Biochemist: A methionine sits among lysines and aspartates on a helix of our target, an ATPase from Clostridium. Its partner is an 89-residue minibinder.

Target: MKVIKRDGEVENFEISKIKVSIMKASDDIDEPLNKGDISSIGDIVEEFIKKNYRDSIKSSEIHDIVVNILEKNAFKNIAKAYDRTYDKAIR

Starting binder: SYLSPEQRARADELLAQAREARARGDDEAEARAALELLIVYLDSMTGEEPIEDYFTYREIRQGVKSGRLDGAEALRLVQEQEDRVAAAQ

Co-folded model of the target and the binder:
């Protein structure tokens, strides 16, 4: 599985990078996700991506998937914080 | 180990500030320097590192914020973690 970044760079898919991004977002708003919650969210994200994408996924698609999964799992404030980090990277 | 050259320079500045605060008995200034240092380490991580390293730095930072750890204890734990990371590389 490859990740296609916004600048066209290609990286290997690594769920740990997604987990760290989510944890940073949760720490930024002082609502830290505990180990159990980040593990569960990470498993849901990874399973969804691997089920619905075969060879590659865009970083923008990963971002939208993470926001949606956080919202559906009652982490709406963290989802908003995570969504803001994607906007900053664009700007 | 995970720090860019710029982040390393900032970390060294914060360590110097912490030592100066300790020498004058300013526990609040030492704790503030420790908190800023932990932010530098947490910001440096991208997920290429073992995720347990992120949790270790986060737990130290939360301990200082809650008052469970003073600055000196936090800095010792940061050094122990840095030694562990260096030994693993």
């Amino acid at each position: 599985m490859k990740v296609i970044k916004r600048d066209g760079e290609v990286e290997n898919f690594e769920i740990s990078k997604i987990k760290v991004s989510i944890m940073k977002a949760s720490d930024d708003i002082d609502e830290p996700l505990n180990k159990g919650d980040i593990s569960s969210i990470g498993d849901i994200v990874e399973e969804f991506i691997k089920k619905n994408y075969r060879d590659s996924i865009k970083s923008s698609e990963i971002h939208d998937i993470v926001v949606n999964i956080l919202e559906k799992n009652a982490f709406k404030n963290i989802a908003k914080a995570y969504d803001r980090t994607y906007d900053k990277a664009i700007r | 180990s995970y720090l860019s050259p710029e982040q390393r320079a900032r970390a060294d500045e914060l360590l110097a500030q912490a030592r100066e605060a300790r020498a004058r008995g300013d526990d609040e200034a030492e704790a503030r320097a420790a908190l800023e240092l932990l932010i530098v380490y947490l910001d440096s991580m991208t997920g290429e590192e073992p995720i347990e390293d992120y949790f270790t730095y986060r737990e130290i930072r939360q301990g200082v914020k809650s008052g469970r750890l003073d600055g000196a204890e936090a800095l010792r734990l940061v050094q122990e973690q840095e030694d562990r990371v260096a030994a693993a590389q």

How do they meet?

Structural biologist: Every structure and outcome here is a prediction, with no measured affinity behind it. The binder's third helix lays Ile51, Tyr54 and Phe55 against that methionine, Met23, while charged side chains pair up around it. This design is our first baseline.

Biochemist: What do F55W and R58I, both in that helix, do?

Structural biologist: They are predicted to impair binding severely. Binder Phe55 rests on target Met23 and Lys35, while binder Arg58 forms a salt bridge with target Asp27, leans on Pro32 and hydrogen-bonds to the Leu33 backbone. Isoleucine's side chain can make neither polar link, and the variant has no reliable placement.

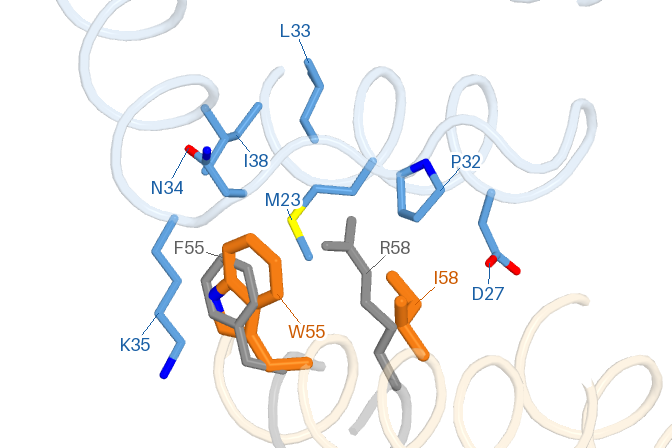
F55W and R58I near target Met23, Asp27 and Lys35, with old side chains gray, new ones orange and target residues blue. Throughout, dashed lines are the polar contacts of just the one model drawn; the text follows the consensus of the predictions, so the two can differ.

Biochemist: And Y54K with R58K?

Structural biologist: The modelled interface deteriorates sharply, leaving no trustworthy pose. Binder Tyr54 covers target Val20, Met23 and Lys24 and hydrogen-bonds to Asp27. Lysine lacks that ring, and at 58 it keeps the charge without arginine's branched hydrogen-bonding group. Either loss could matter.

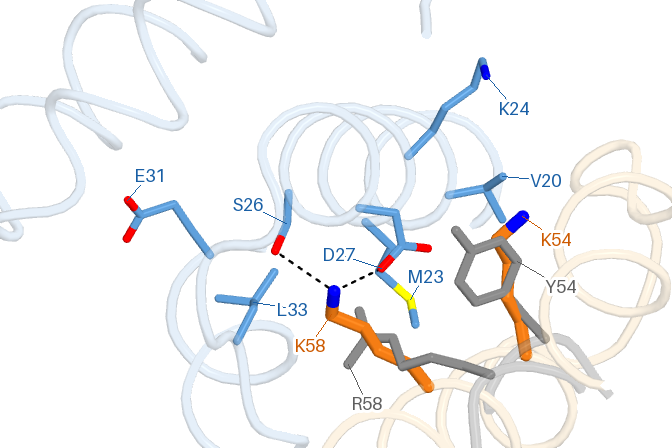
Y54K and R58K beside target Val20, Met23 and Asp27.

Biochemist: What about E48N, in the preceding loop, with E52M?

Structural biologist: This pair is predicted to diminish binding greatly. Binder Glu48 and Glu52 form salt bridges with target Lys17 and Lys35, respectively. Their neutral replacements only graze those lysines, suggesting that at least one charge pair helps.

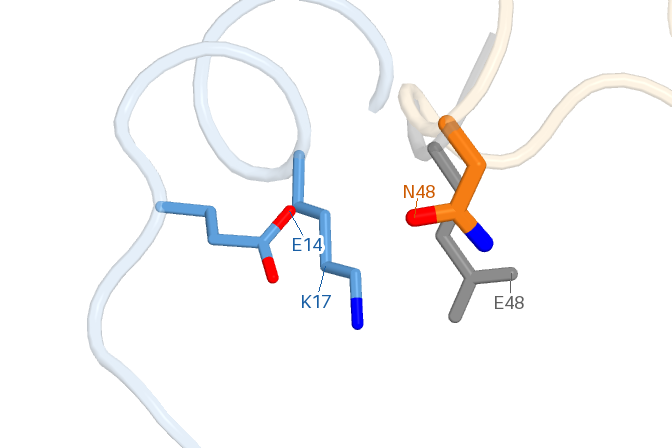
E48N near target Glu14 and Lys17.

Biochemist: How about D43W in the second helix, plus G47N in the loop?

Structural biologist: They are predicted to impair binding heavily. Binder Asp43 and Gly47 make backbone hydrogen bonds to target Lys24 and Ser16, but the variant cannot be placed with confidence. Larger side chains may prevent that close approach.

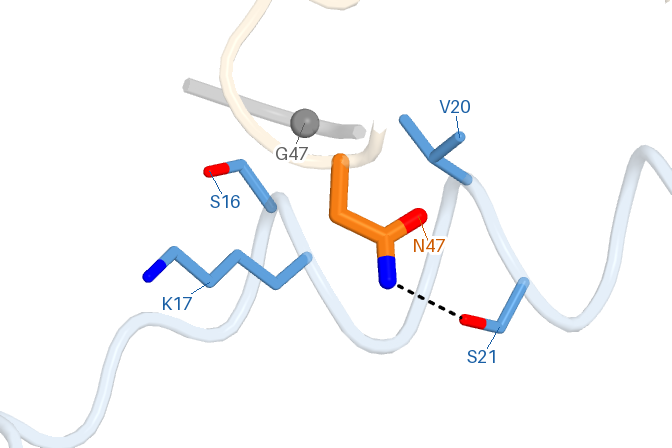
G47N beside target Ser16, Lys17 and Val20.

Biochemist: What follows from L42A and E52R?

Structural biologist: The modelled interface deteriorates badly, and the docking becomes uncertain. Binder Leu42, in the second helix, only brushes target Lys24. The other mutation turns the acidic partner of target Lys35 positive, so repulsion is plausible, though not isolated.

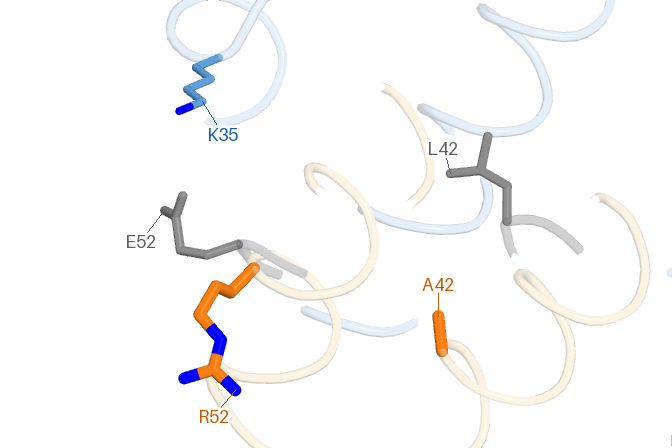
E52R and L42A, shown with target Lys35.

Biochemist: And G47D with I51Q?

Structural biologist: These are predicted to diminish binding steeply, with no dependable pose. Binder Ile51 lies against target Lys19 and Met23, where glutamine would be less hydrophobic. Replacing binder Gly47 may also strain the loop that bonds to target Ser16.

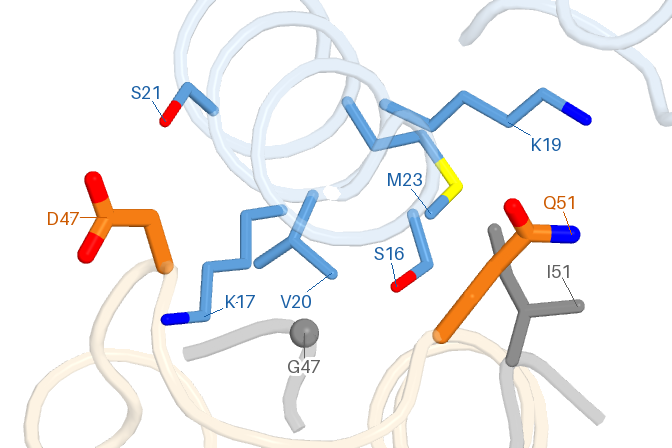
I51Q and G47D near target Ser16, Lys19 and Met23.

Biochemist: What of Y54E and R58W?

Structural biologist: The modelled interface deteriorates drastically, and no clear arrangement emerges. The binder gives up its ring over target Val20 and Met23 and its salt bridge to Asp27, which the new glutamate might repel.

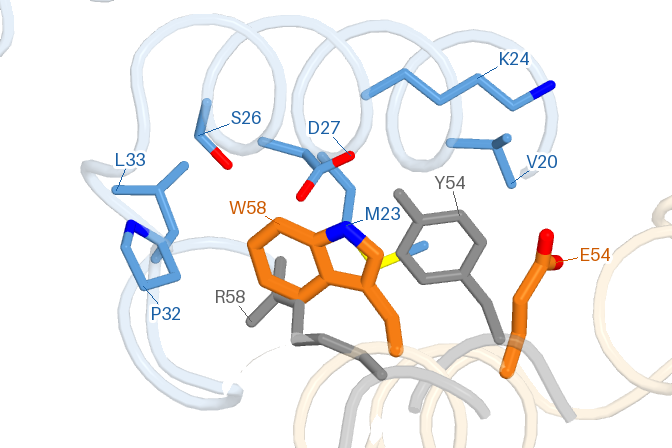
R58W and Y54E beside target Met23, Asp27 and Pro32.

Biochemist: How do T46S and F55E fare?

Structural biologist: They are predicted to improve binding, and both enter the baseline. In the binder's loop, Ser46 skims target Lys17 and Val20 just as threonine does. Binder Glu55 keeps the packing on target Met23 but not Lys35. Elsewhere, binder Ile51 gains contact with target Ser16, and binder Arg58 with target Met23 and Asp27. Yet the binder loses Asp43's and Tyr54's hydrogen bonds and Glu52's salt bridge, so the contacts don't clearly explain the gain.

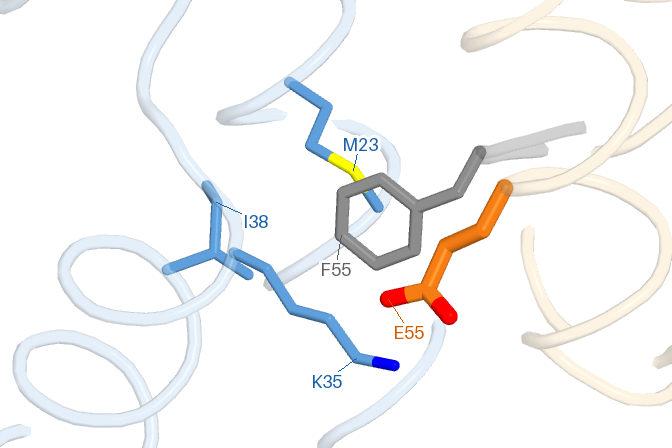
F55E near target Met23, Lys35 and Ile38.

Biochemist: What about E55L and Q62I?

Structural biologist: This variant is predicted to boost binding and becomes the baseline, retaining Ser46. Binder Leu55 keeps the contact with target Met23 and regains Lys35, plausibly because leucine suits their nonpolar stretches. Further along the helix, binder Ile62 grazes target Pro32, where glutamine also brushes Asp27. Neither mutation can take sole credit.

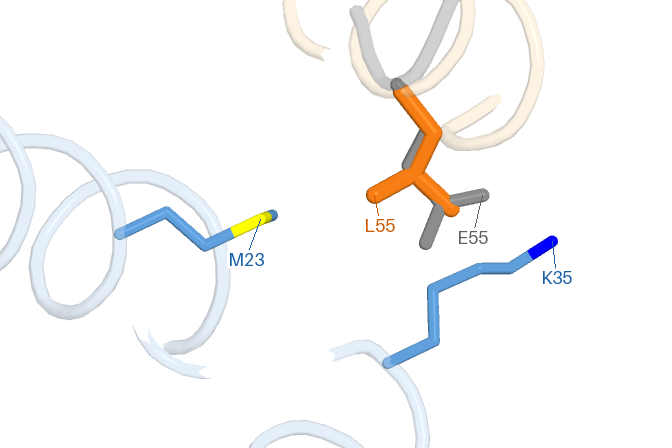
E55L beside target Met23 and Lys35.

Biochemist: And I51Y with Y54R?

Structural biologist: The modelled interface deteriorates greatly, and the binder shifts to another surface. Its Tyr51 leaves target Ser16 for a patch around Val67 and Glu71, while its Arg54 pairs with target Asp83. Losing the ring over target Val20, Met23 and Lys24 may undermine the original site.

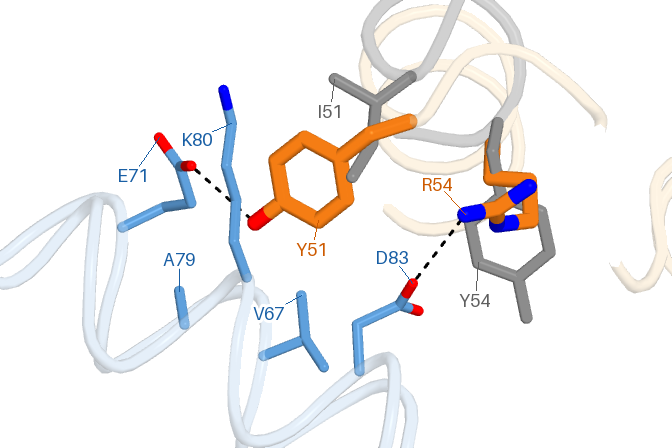
I51Y and Y54R near target Val67, Glu71 and Asp83, with the old binder laid onto the new pose.

Biochemist: What do M45Q and K65A do?

Structural biologist: They are predicted to impair binding severely, leaving the placement unresolved. Binder Met45, in the loop, makes a backbone hydrogen bond to target Lys24, which glutamine could in principle keep. Alanine, however, cannot replace binder Lys65's salt bridge to target Asp30.

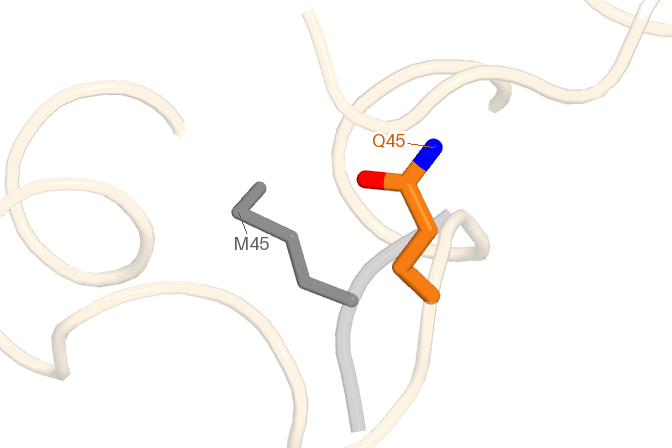
M45Q, with the variant laid onto the earlier pose and no target residue close enough to draw.

Biochemist: How about I51V and R58N?

Structural biologist: Together they are predicted to diminish binding sharply, with no convincing pose. Both binder side chains shorten, so valine may fall short of target Ser16, and uncharged asparagine of target Asp27 and Leu33.

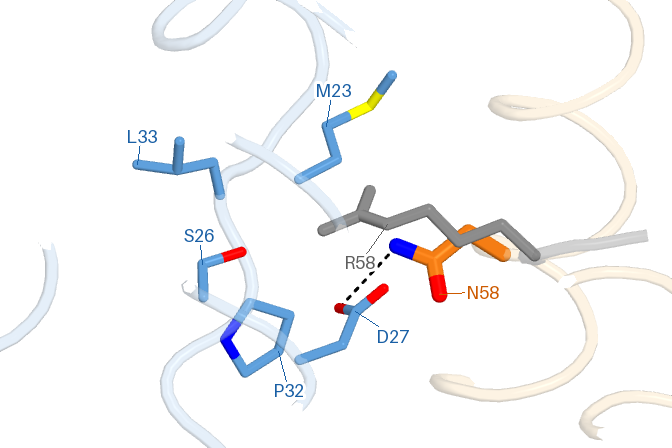
R58N near target Met23, Asp27 and Leu33.

Biochemist: And L55Q alongside R58I?

Structural biologist: The modelled interface deteriorates badly, and the binder finds no settled position. The mutations put a polar amide where leucine meets target Met23, and a hydrocarbon where arginine meets target Asp27, probably mismatching both.

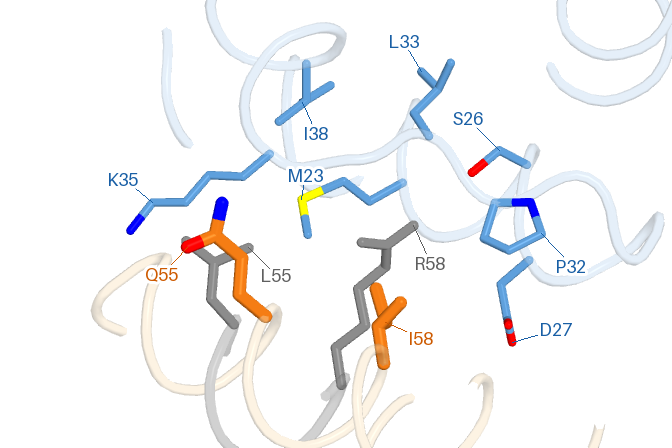
R58I and L55Q beside target Met23, Asp27 and Lys35.

Biochemist: What happens with L55N and R58Y?

Structural biologist: They are predicted to impair binding greatly. Binder Tyr58 still lies on target Met23 and Asp27 and bonds to the Leu33 backbone, adding a hydrogen bond to Ser26. Binder Arg61 even takes over the salt bridge. But binder Asn55 scarcely reaches target Met23 and Lys35, so lost hydrophobic cover may outweigh the new contacts.

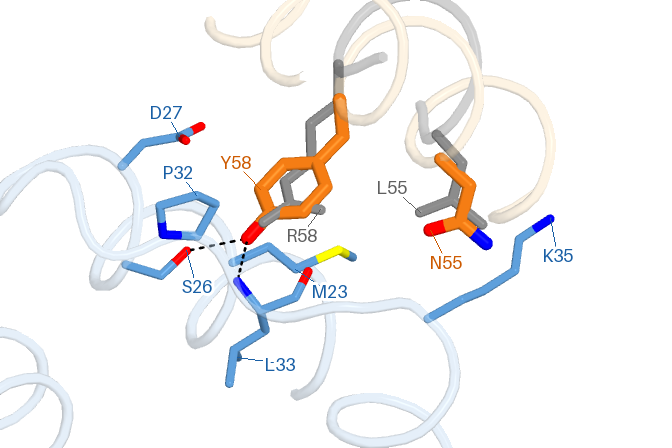
R58Y and L55N near target Met23, Ser26, Asp27 and Leu33.

Biochemist: What about E52Q and K65E?

Structural biologist: The modelled interface deteriorates steeply. Binder Glu52 has no stable partner in this baseline, and glutamine merely brushes target Lys35. The likelier cause is binder Glu65, which loses the salt bridge to target Asp30 and brings a like charge instead.

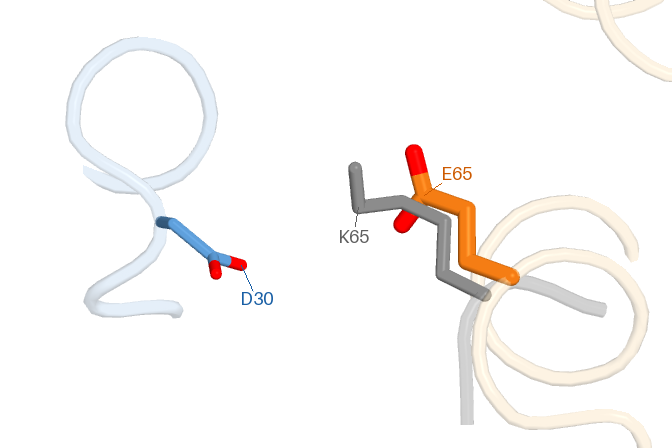
K65E, shown with target Asp30.

Biochemist: And R58F with R61K?

Structural biologist: These are predicted to diminish binding drastically, leaving no reliable docking. Phenylalanine cannot reproduce arginine's polar links to target Asp27 and Leu33. The other mutation looks milder, since it keeps the charge and binder Arg61 hardly meets the target.

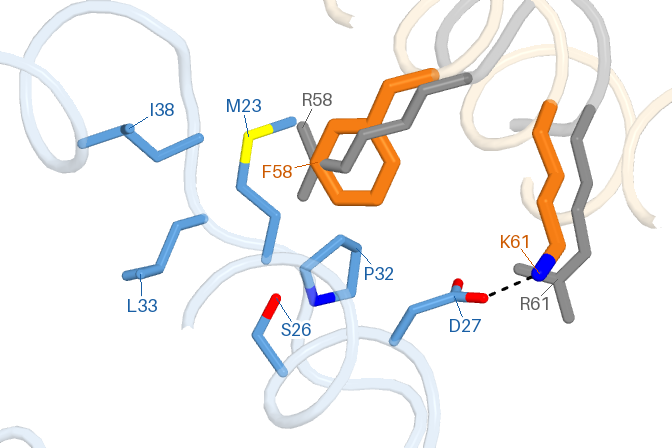
R58F and R61K near target Asp27, Pro32 and Leu33.

Biochemist: How do E48Q and R61L fare?

Structural biologist: They are predicted to impair binding, though less dramatically. Binder Gln48 still rests against target Lys17 but loses the salt bridge, which may explain the decline. Binder Leu61 drops a faint contact with target Asp27, while binder Glu59 gains packing against target Lys35.

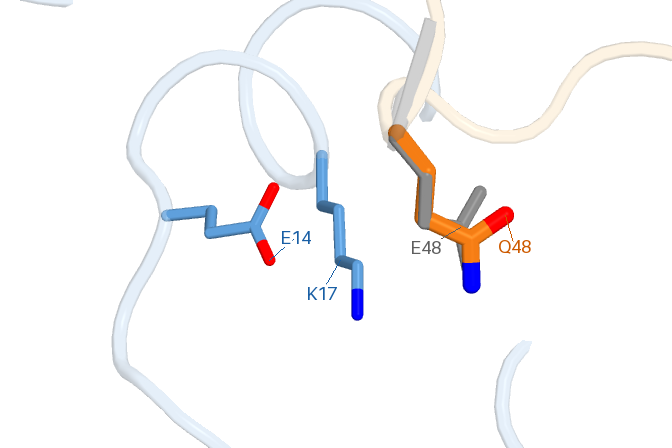
E48Q beside target Glu14 and Lys17.

Biochemist: What of L55K and I62V?

Structural biologist: The modelled interface deteriorates severely. Unlike leucine, binder Lys55 only skims target Met23 and leaves target Lys35, perhaps through repulsion. Binder Val62 loses the light touch on target Pro32.

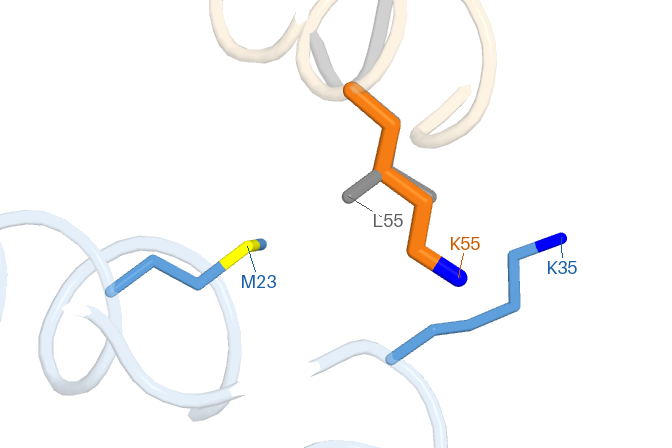
L55K near target Met23 and Lys35.

Biochemist: Which design comes out best overall?

Structural biologist: The one carrying T46S, F55L and Q62I relative to the start. It is predicted to improve binding, and its interface is modelled with confidence.

Final binder: SYLSPEQRARADELLAQAREARARGDDEAEARAALELLIVYLDSMSGEEPIEDYLTYREIRIGVKSGRLDGAEALRLVQEQEDRVAAAQ

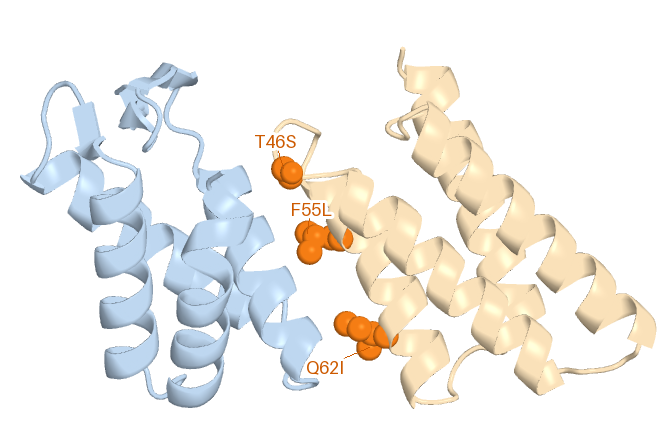
The final complex, with the target pale blue, the binder pale orange and side chains that differ from the start as orange spheres.

Biochemist: So what does this target want from a binder?

Structural biologist: The predictions favor a hydrophobic centre flanked by complementary charges. Binder Tyr54 and Leu55 supply a ring and an aliphatic side chain around target Met23, with binder Ile51 against target Ser16. Binder Arg58 links target Asp27 and the Leu33 backbone. At the edges, binder Glu48 pairs with target Lys17 and binder Lys65 with target Asp30, while binder Met45 and Gly47 provide backbone hydrogen bonds.

Because the mutations come in pairs, each preference is an inference. Still, the predictions argue against replacing the binder's Tyr54 or Arg58, enlarging Gly47, or removing the charges at 48 and 65. At 55, glutamate is tolerated and leucine features in the best design, whereas variants with tryptophan, lysine or an amide all fare far worse.